# Side-chain swaps in a minibinder against YfiB

A tyrosine near the start of a helix is the landmark of this site on YfiB, an integral membrane protein from Raoultella terrigena. Around it lie acidic and basic side chains and a loop carrying another tyrosine and a glycine. Every structure and outcome here is computed, and none is measured.

Target sequence, possibly one domain of the protein: MLRKYFAPALLAAVFLTGCQAPQGKFSQQQVAAMKSYGFTESNGDWSLGLSDTILFDKNDYRLRPESQQQIHSMASRLASTGITHSRLDGHTDNYGEDGYNEMLSLKRANSVADAWAEGASIPRSNLTTRGLGKKYPIASNDTAKGRAENRRVTVVISTP

Starting binder, 92 residues: DDDDDDDLYERIVKKLDEFGDDTEEMFRYFFSVLSEVAKNPNASDSDKDVLIKVYKRYKKGFRDNAEFKKAIAYLAKKSDKFKDLFKYLLEN

The binder meets the site mainly through helices 2 and 4. All swaps are in the binder, and each mutant is built from and compared with the baseline, meaning the best design so far.

## 1. Arg28His

Put simply, Arg28His is predicted to make the binder stick less tightly. Arg28, on helix 2, forms a salt bridge with target Asp93 and hydrogen bonds to target Asn101 and the Tyr95 backbone. Histidine still rests against Tyr95 but loses those polar links, probably because it is shorter and mostly uncharged.

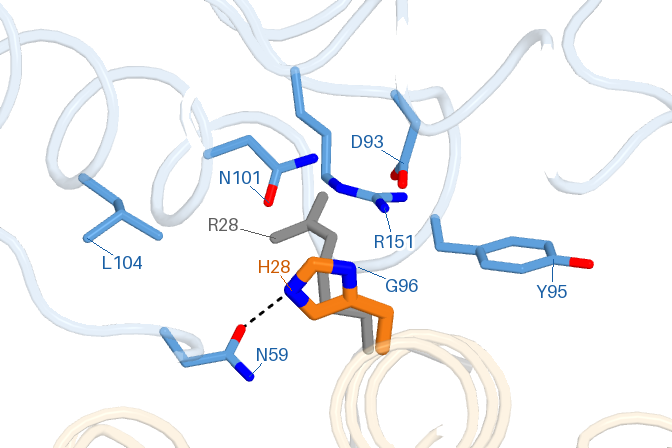
Arg28His near target Asp93, Tyr95 and Asn101, with the old side chain gray, the new one orange and target residues blue. Dashes in these pictures mark polar contacts in a single prediction; the text counts only contacts that most of the models share.

## 2. Arg28Lys

Versus the baseline, Arg28Lys is expected to bind far worse, and no reliable bound arrangement emerges. Lysine keeps the positive charge, so charge alone seems insufficient. Arginine's flat guanidinium group can donate hydrogen bonds to partners spread around it, a pattern that lysine's compact amine cannot easily copy.

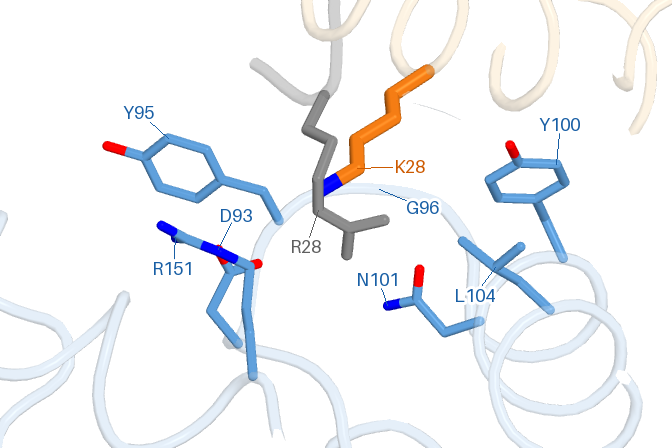
Arg28Lys beside target Asp93, Tyr95 and Asn101.

## 3. Tyr74Arg

The computed interface for Tyr74Arg is likely far worse than the baseline's, and the binder cannot be placed with confidence. Tyr74, on helix 4, hydrogen bonds to target Glu97 and lies against Glu97, Gly99 and Tyr100. Arginine could in principle pair with the glutamate, but it presumably cannot replace the ring's broad contact.

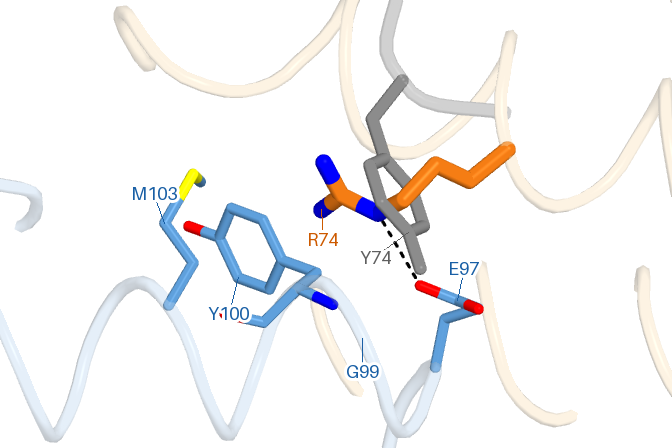
Tyr74Arg with target Glu97, Gly99 and Tyr100.

## 4. Ser32His

Ser32His helps predicted binding. Ser32, on helix 2, hydrogen bonds to the backbone of target Gly96. Histidine keeps that bond and also presses against target Tyr95 and Gly96. Glycine leaves the backbone exposed, so a flat polar ring plausibly covers more of the loop while still satisfying it. His32 joins the baseline.

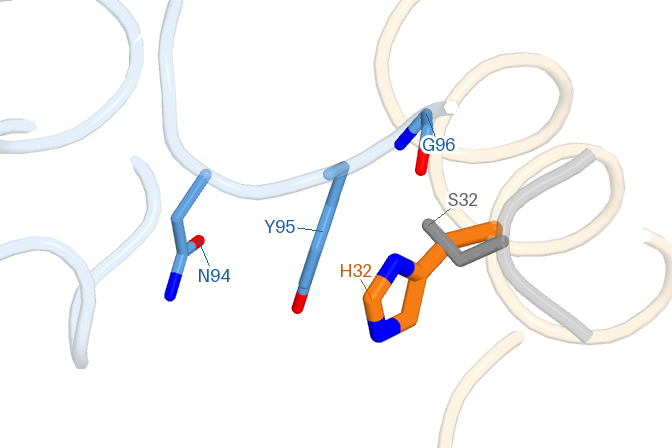
Ser32His next to target Asn94, Tyr95 and Gly96.

## 5. Phe19Tyr and Asn65His

Modeling suggests that with Phe19Tyr and Asn65His the binder loses much of its affinity. On helix 1, Tyr19 trades packing against target Tyr95 for hydrogen bonds to Tyr95 and Arg147, and touches Ala144 and Arg147. His65, in a loop, contacts target Asn59 just as asparagine does.

Meanwhile, binder Arg28 loses its hydrogen bonds to target Asn101 and Gly96 and its packing on Asp93. That disturbance may outweigh the new bonds, though neither swap can be singled out.

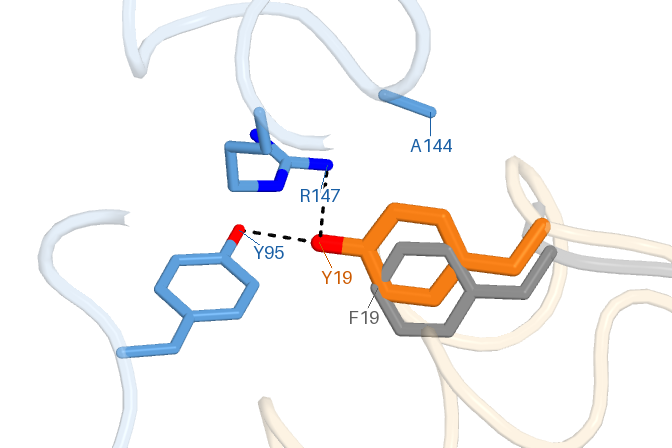
Phe19Tyr among target Tyr95, Ala144 and Arg147.

## 6. Lys70Asp

The Lys70Asp mutant shows improved predicted binding. Lys70, on helix 4, only grazes target Tyr61 and Tyr100, and aspartate only grazes Tyr100, so direct contact explains little. In the starting design, however, Lys70 sits near target Lys107, which suggests relief of charge repulsion.

Elsewhere, binder Ala66, Glu67 and Glu25 gain packing against target Asp60, Tyr61 and Arg147, respectively. Asp70 is carried forward.

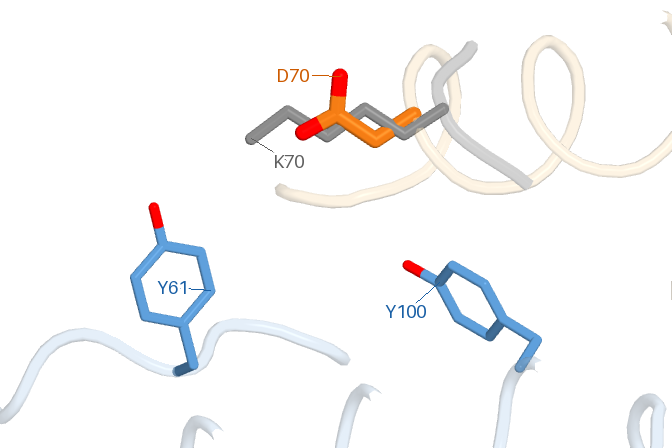
Lys70Asp near target Tyr61 and Tyr100.

## 7. Glu24Ile and Asp64Glu

Together, Glu24Ile and Asp64Glu make the modeled binder stick more tightly. On helix 2, position 24 gives up a salt bridge with target Arg151 and packs against target Asn59 instead. On helix 3, position 64 loses its salt bridge with target Lys58 and now just brushes it.

Binder Glu67 gains a hydrogen bond to Asn59, while Phe19 and Arg28 shed some contacts. Exposed salt bridges often contribute little because water competes for the charges, so a snugger fit around Asn59 may be worth more. Credit belongs to the pair, and both swaps stay.

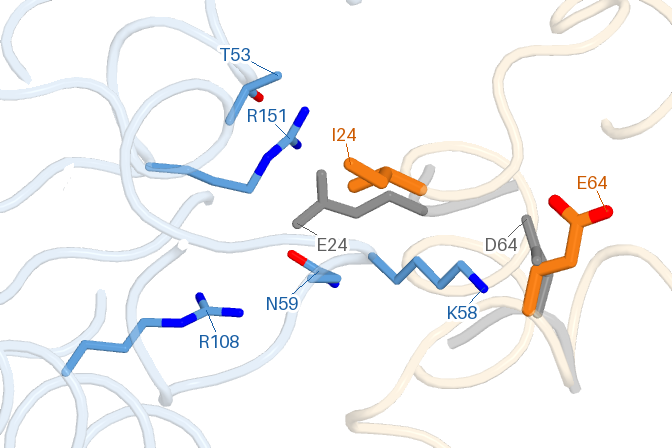
Glu24Ile and Asp64Glu with target Lys58, Asn59 and Arg151.

## 8. Ala66Ile

Against the baseline, Ala66Ile is predicted to bind about equally well. This loop residue makes a backbone-to-backbone hydrogen bond with target Lys58 and touches target Asp60. Isoleucine keeps both and adds packing on Lys58, but extra hydrocarbon beside charged residues apparently buys little. Ala66 remains.

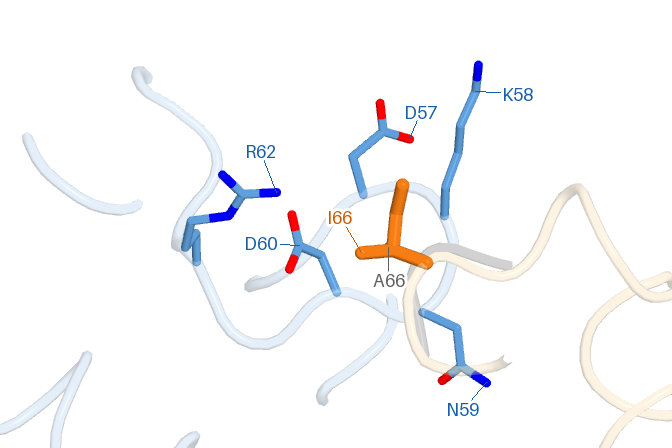
Ala66Ile alongside target Lys58, Asn59 and Asp60.

## 9. Arg28Leu

With Arg28Leu, the modeled interface is likely worse than the baseline's. Leucine packs against target Tyr95 and Arg151 but cannot bond to Asp93, Asn101 or the Tyr95 backbone. Binder Tyr74 also loses its hydrogen bond to target Glu97. Again the guanidinium network seems to matter, although the contacts do not explain why leucine and histidine fare less badly than lysine.

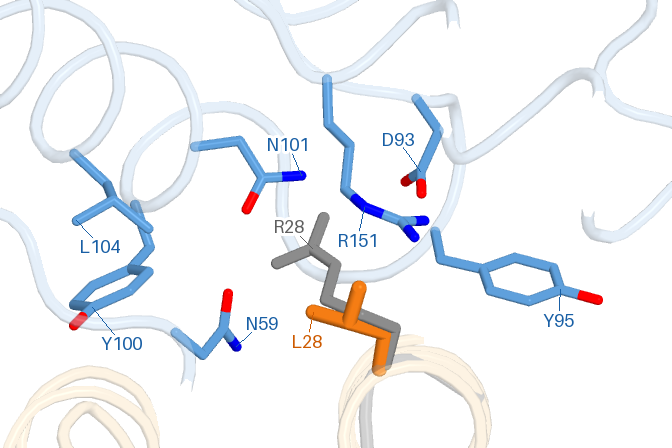
Arg28Leu amid target Asp93, Tyr95, Asn101 and Arg151.

## 10. Ser35Ala

Ser35Ala neither helps nor hurts predicted binding appreciably. Ser35, on helix 2, touches target Gly96 and Glu97 without hydrogen bonding to either. Alanine keeps the Glu97 contact, so the hydroxyl looks dispensable. The baseline retains serine.

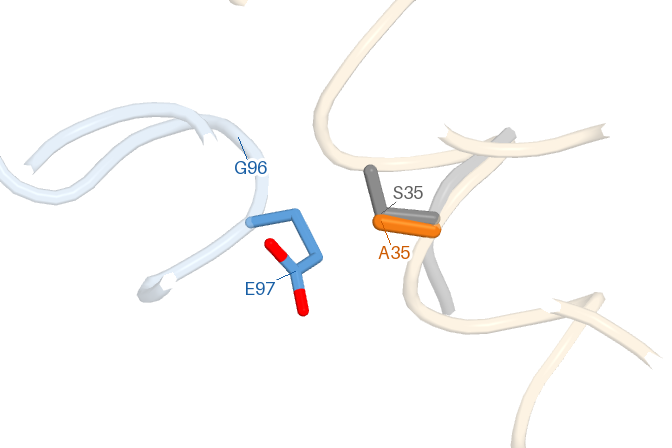
Ser35Ala facing target Gly96 and Glu97.

## 11. Tyr74Gln

Modeling indicates a large loss of affinity with Tyr74Gln, and it yields no trustworthy complex. Glutamine can donate hydrogen bonds, but it has neither tyrosine's reach nor an aromatic face to lay over target Gly99 and Tyr100. As with arginine, polarity without the ring appears inadequate.

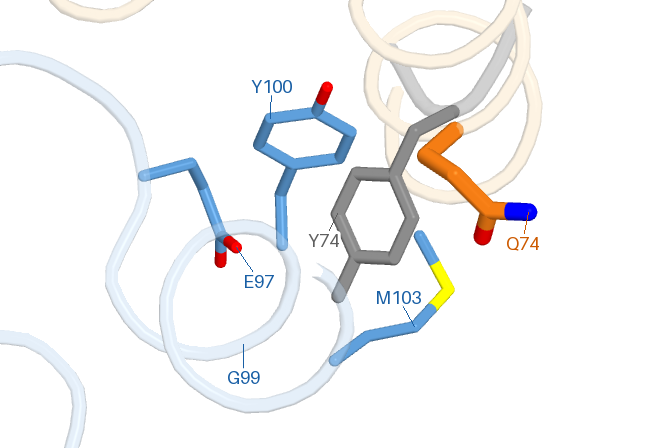
Tyr74Gln laid onto the earlier design's pose, with target Glu97, Gly99 and Tyr100.

## 12. Asp7Glu

The Asp7Glu mutant shows essentially unchanged predicted binding. Neither side chain at this helix 1 position makes lasting contact with the target, and the charge is the same, so there is little for the interface to respond to. Asp7 stays.

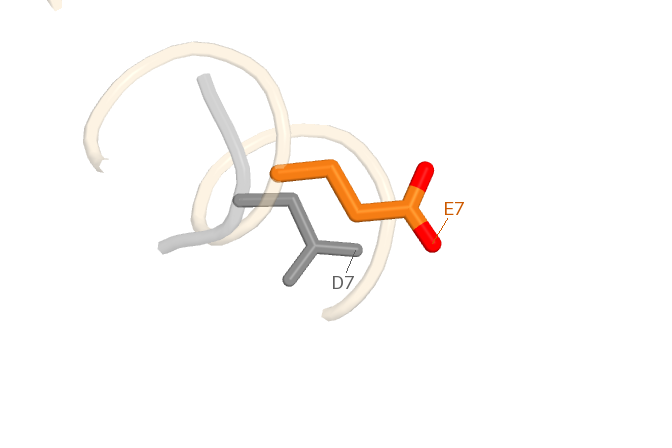
Asp7Glu, with no target residue close enough to draw.

## 13. Ser35Glu

Ser35Glu is expected to loosen the binder's hold. Glutamate still touches target Glu97 but no longer Gly96, and binder Tyr74 loses its hydrogen bond to Glu97. Since serine and alanine both suit this spot, the likely trouble is a longer, negative side chain crowding the target's own carboxylate.

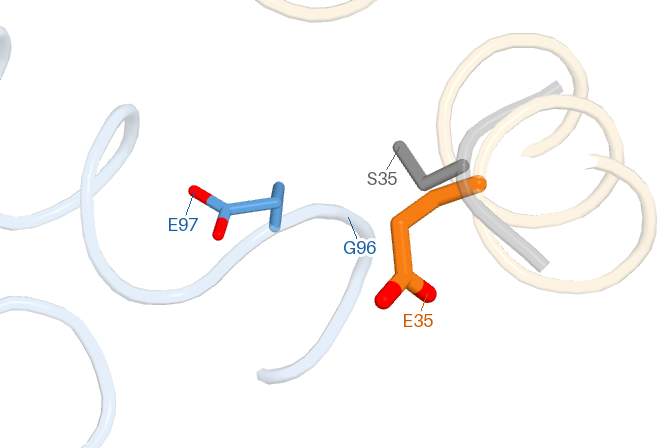
Ser35Glu beside target Gly96 and Glu97.

## 14. Glu25Asp

Compared with the baseline, Glu25Asp binds about as well in the model. Glu25, on helix 2, forms salt bridges with target Arg147 and Arg151, despite lying near the like-charged Asp93. Aspartate preserves these bridges and shifts its packing from target Ala144 to Arg147. Either length apparently delivers the charge, and Glu25 is kept.

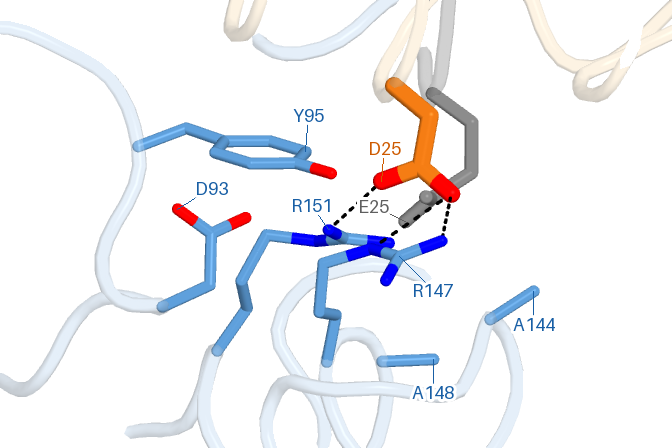
Glu25Asp with target Asp93, Ala144, Arg147 and Arg151.

## 15. Ile24Lys

The predicted interface for Ile24Lys is likely much poorer than the baseline's. Lysine gives up isoleucine's packing on target Asn59 and gains a salt bridge with target Asp60, but it also sits near target Arg108 and against Arg151. Binder Glu67 loses its hydrogen bond to Asn59. Glutamate and isoleucine are both accommodated here, so positive charge among the arginines is the probable problem.

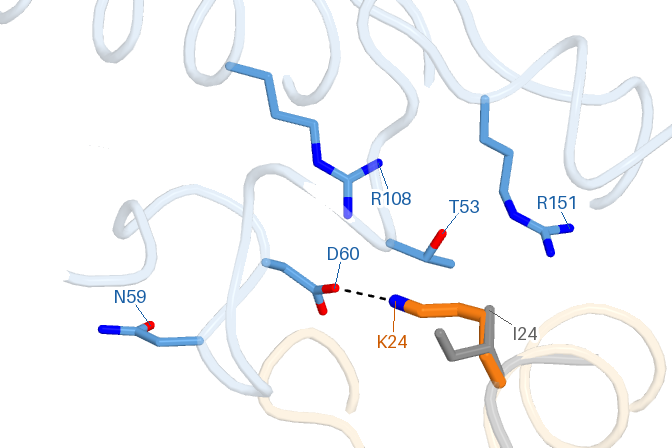
Ile24Lys among target Asn59, Asp60, Arg108 and Arg151.

## 16. Asp70Lys

Asp70Lys badly hurts predicted binding, leaving no dependable docked structure. Asp70 only skims target Tyr61, Tyr100 and Lys107, yet restoring lysine is costly. This agrees with mutant 6 and suggests that charge near Lys107 matters even with little direct contact.

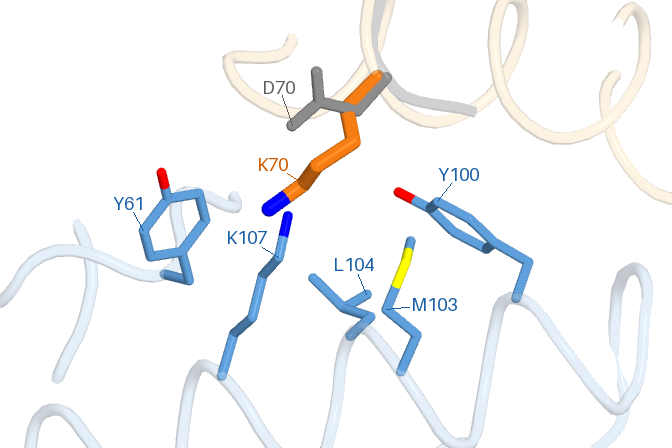
Asp70Lys laid onto the earlier design's pose, with target Tyr61, Tyr100 and Lys107.

## 17. Glu25Asp and Asn65His

According to the model, the binder loses affinity with Glu25Asp and Asn65His. Asp25 keeps the salt bridges to target Arg147 and Arg151. Asn65 scarcely reaches target Lys58 and Asn59 in this baseline, whereas His65 packs against Asn59 and hydrogen bonds to it. Binder Glu67 loses its own bond to that residue.

Because Glu25Asp alone is neutral, His65 is the likelier cause, at least in this combination, perhaps by competing with Glu67.

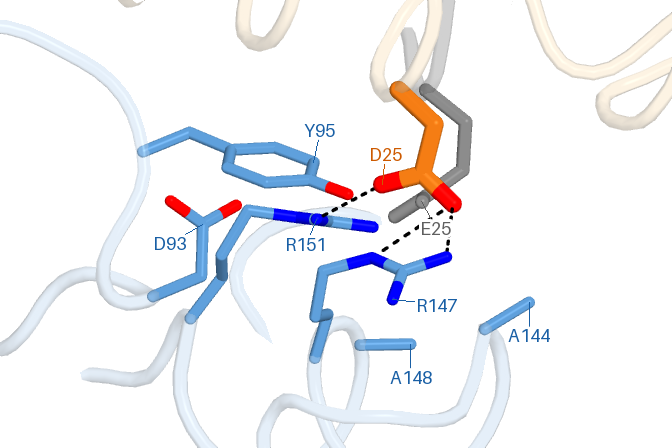
Glu25Asp near target Asp93, Arg147 and Arg151.

## 18. Tyr74Gly

The Tyr74Gly mutant shows greatly reduced predicted binding. The contacts with target Glu97, Gly99 and Tyr100 vanish, and the binder shifts. Binder Lys15 reaches target Tyr95, while Glu25 loses its salt bridge with target Arg147 and Phe31 leaves target Gly96. The ring thus seems to set the position of the whole binder, and glycine may also weaken helix 4.

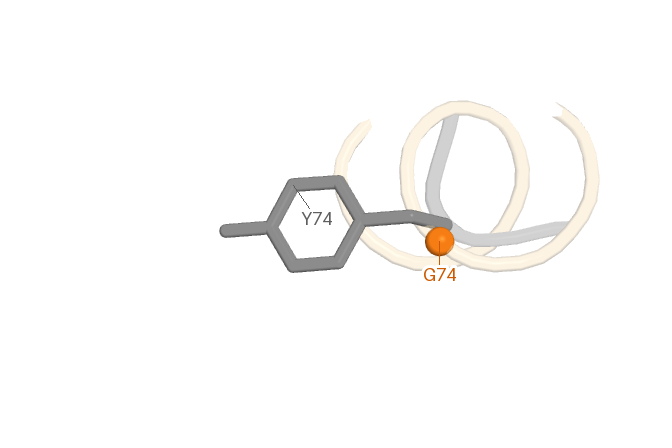
Tyr74Gly with the old binder laid onto the new pose and no target residue near enough to draw.

## What YfiB wants from a binder

The best design is mutant 7, which carries Glu24Ile, Ser32His, Asp64Glu and Lys70Asp. It is predicted to bind far better than the starting binder, with a confidently modeled interface.

Final sequence: DDDDDDDLYERIVKKLDEFGDDTIEMFRYFFHVLSEVAKNPNASDSDKDVLIKVYKRYKKGFRENAEFKDAIAYLAKKSDKFKDLFKYLLEN

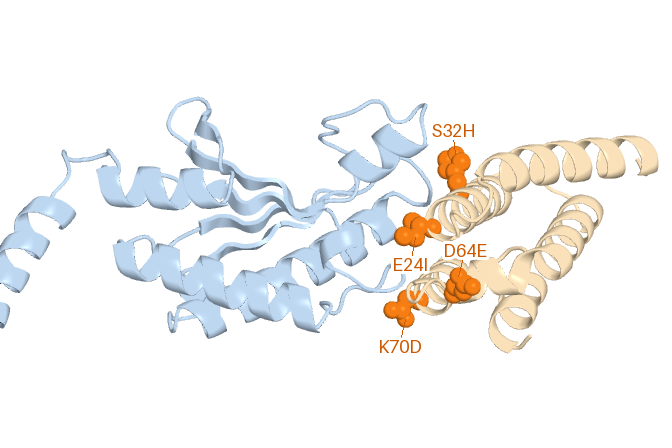
The final complex, with the target pale blue, the binder pale orange and side chains that differ from the start as orange spheres.

The predictions favor two anchors on the binder. Arg28 ties together target Asp93, Asn101 and the Tyr95 backbone, while Tyr74 covers target Gly99 and Tyr100 and bonds to Glu97. Every replacement tried at either position is predicted to weaken binding. His32 adds a polar ring against target Tyr95 and Gly96. Binder Tyr29, Phe31, Glu67 and Ala71 supply further contacts to the target's Tyr95 and Tyr100, although no swap tests them.

Around that core, the predictions favor aspartate at 70, near target Lys107, and isoleucine at 24 together with glutamate at 64. Either acid serves at 25, facing target Arg147 and Arg151. Position 35 suits a small neutral side chain, and 66 accepts alanine or isoleucine.

They argue against lysine at 24 or 70, glutamate at 35 and probably histidine at 65. Above all, they disfavor adding a new polar contact at the expense of the bonds that Arg28, Glu67 and Tyr74 already make.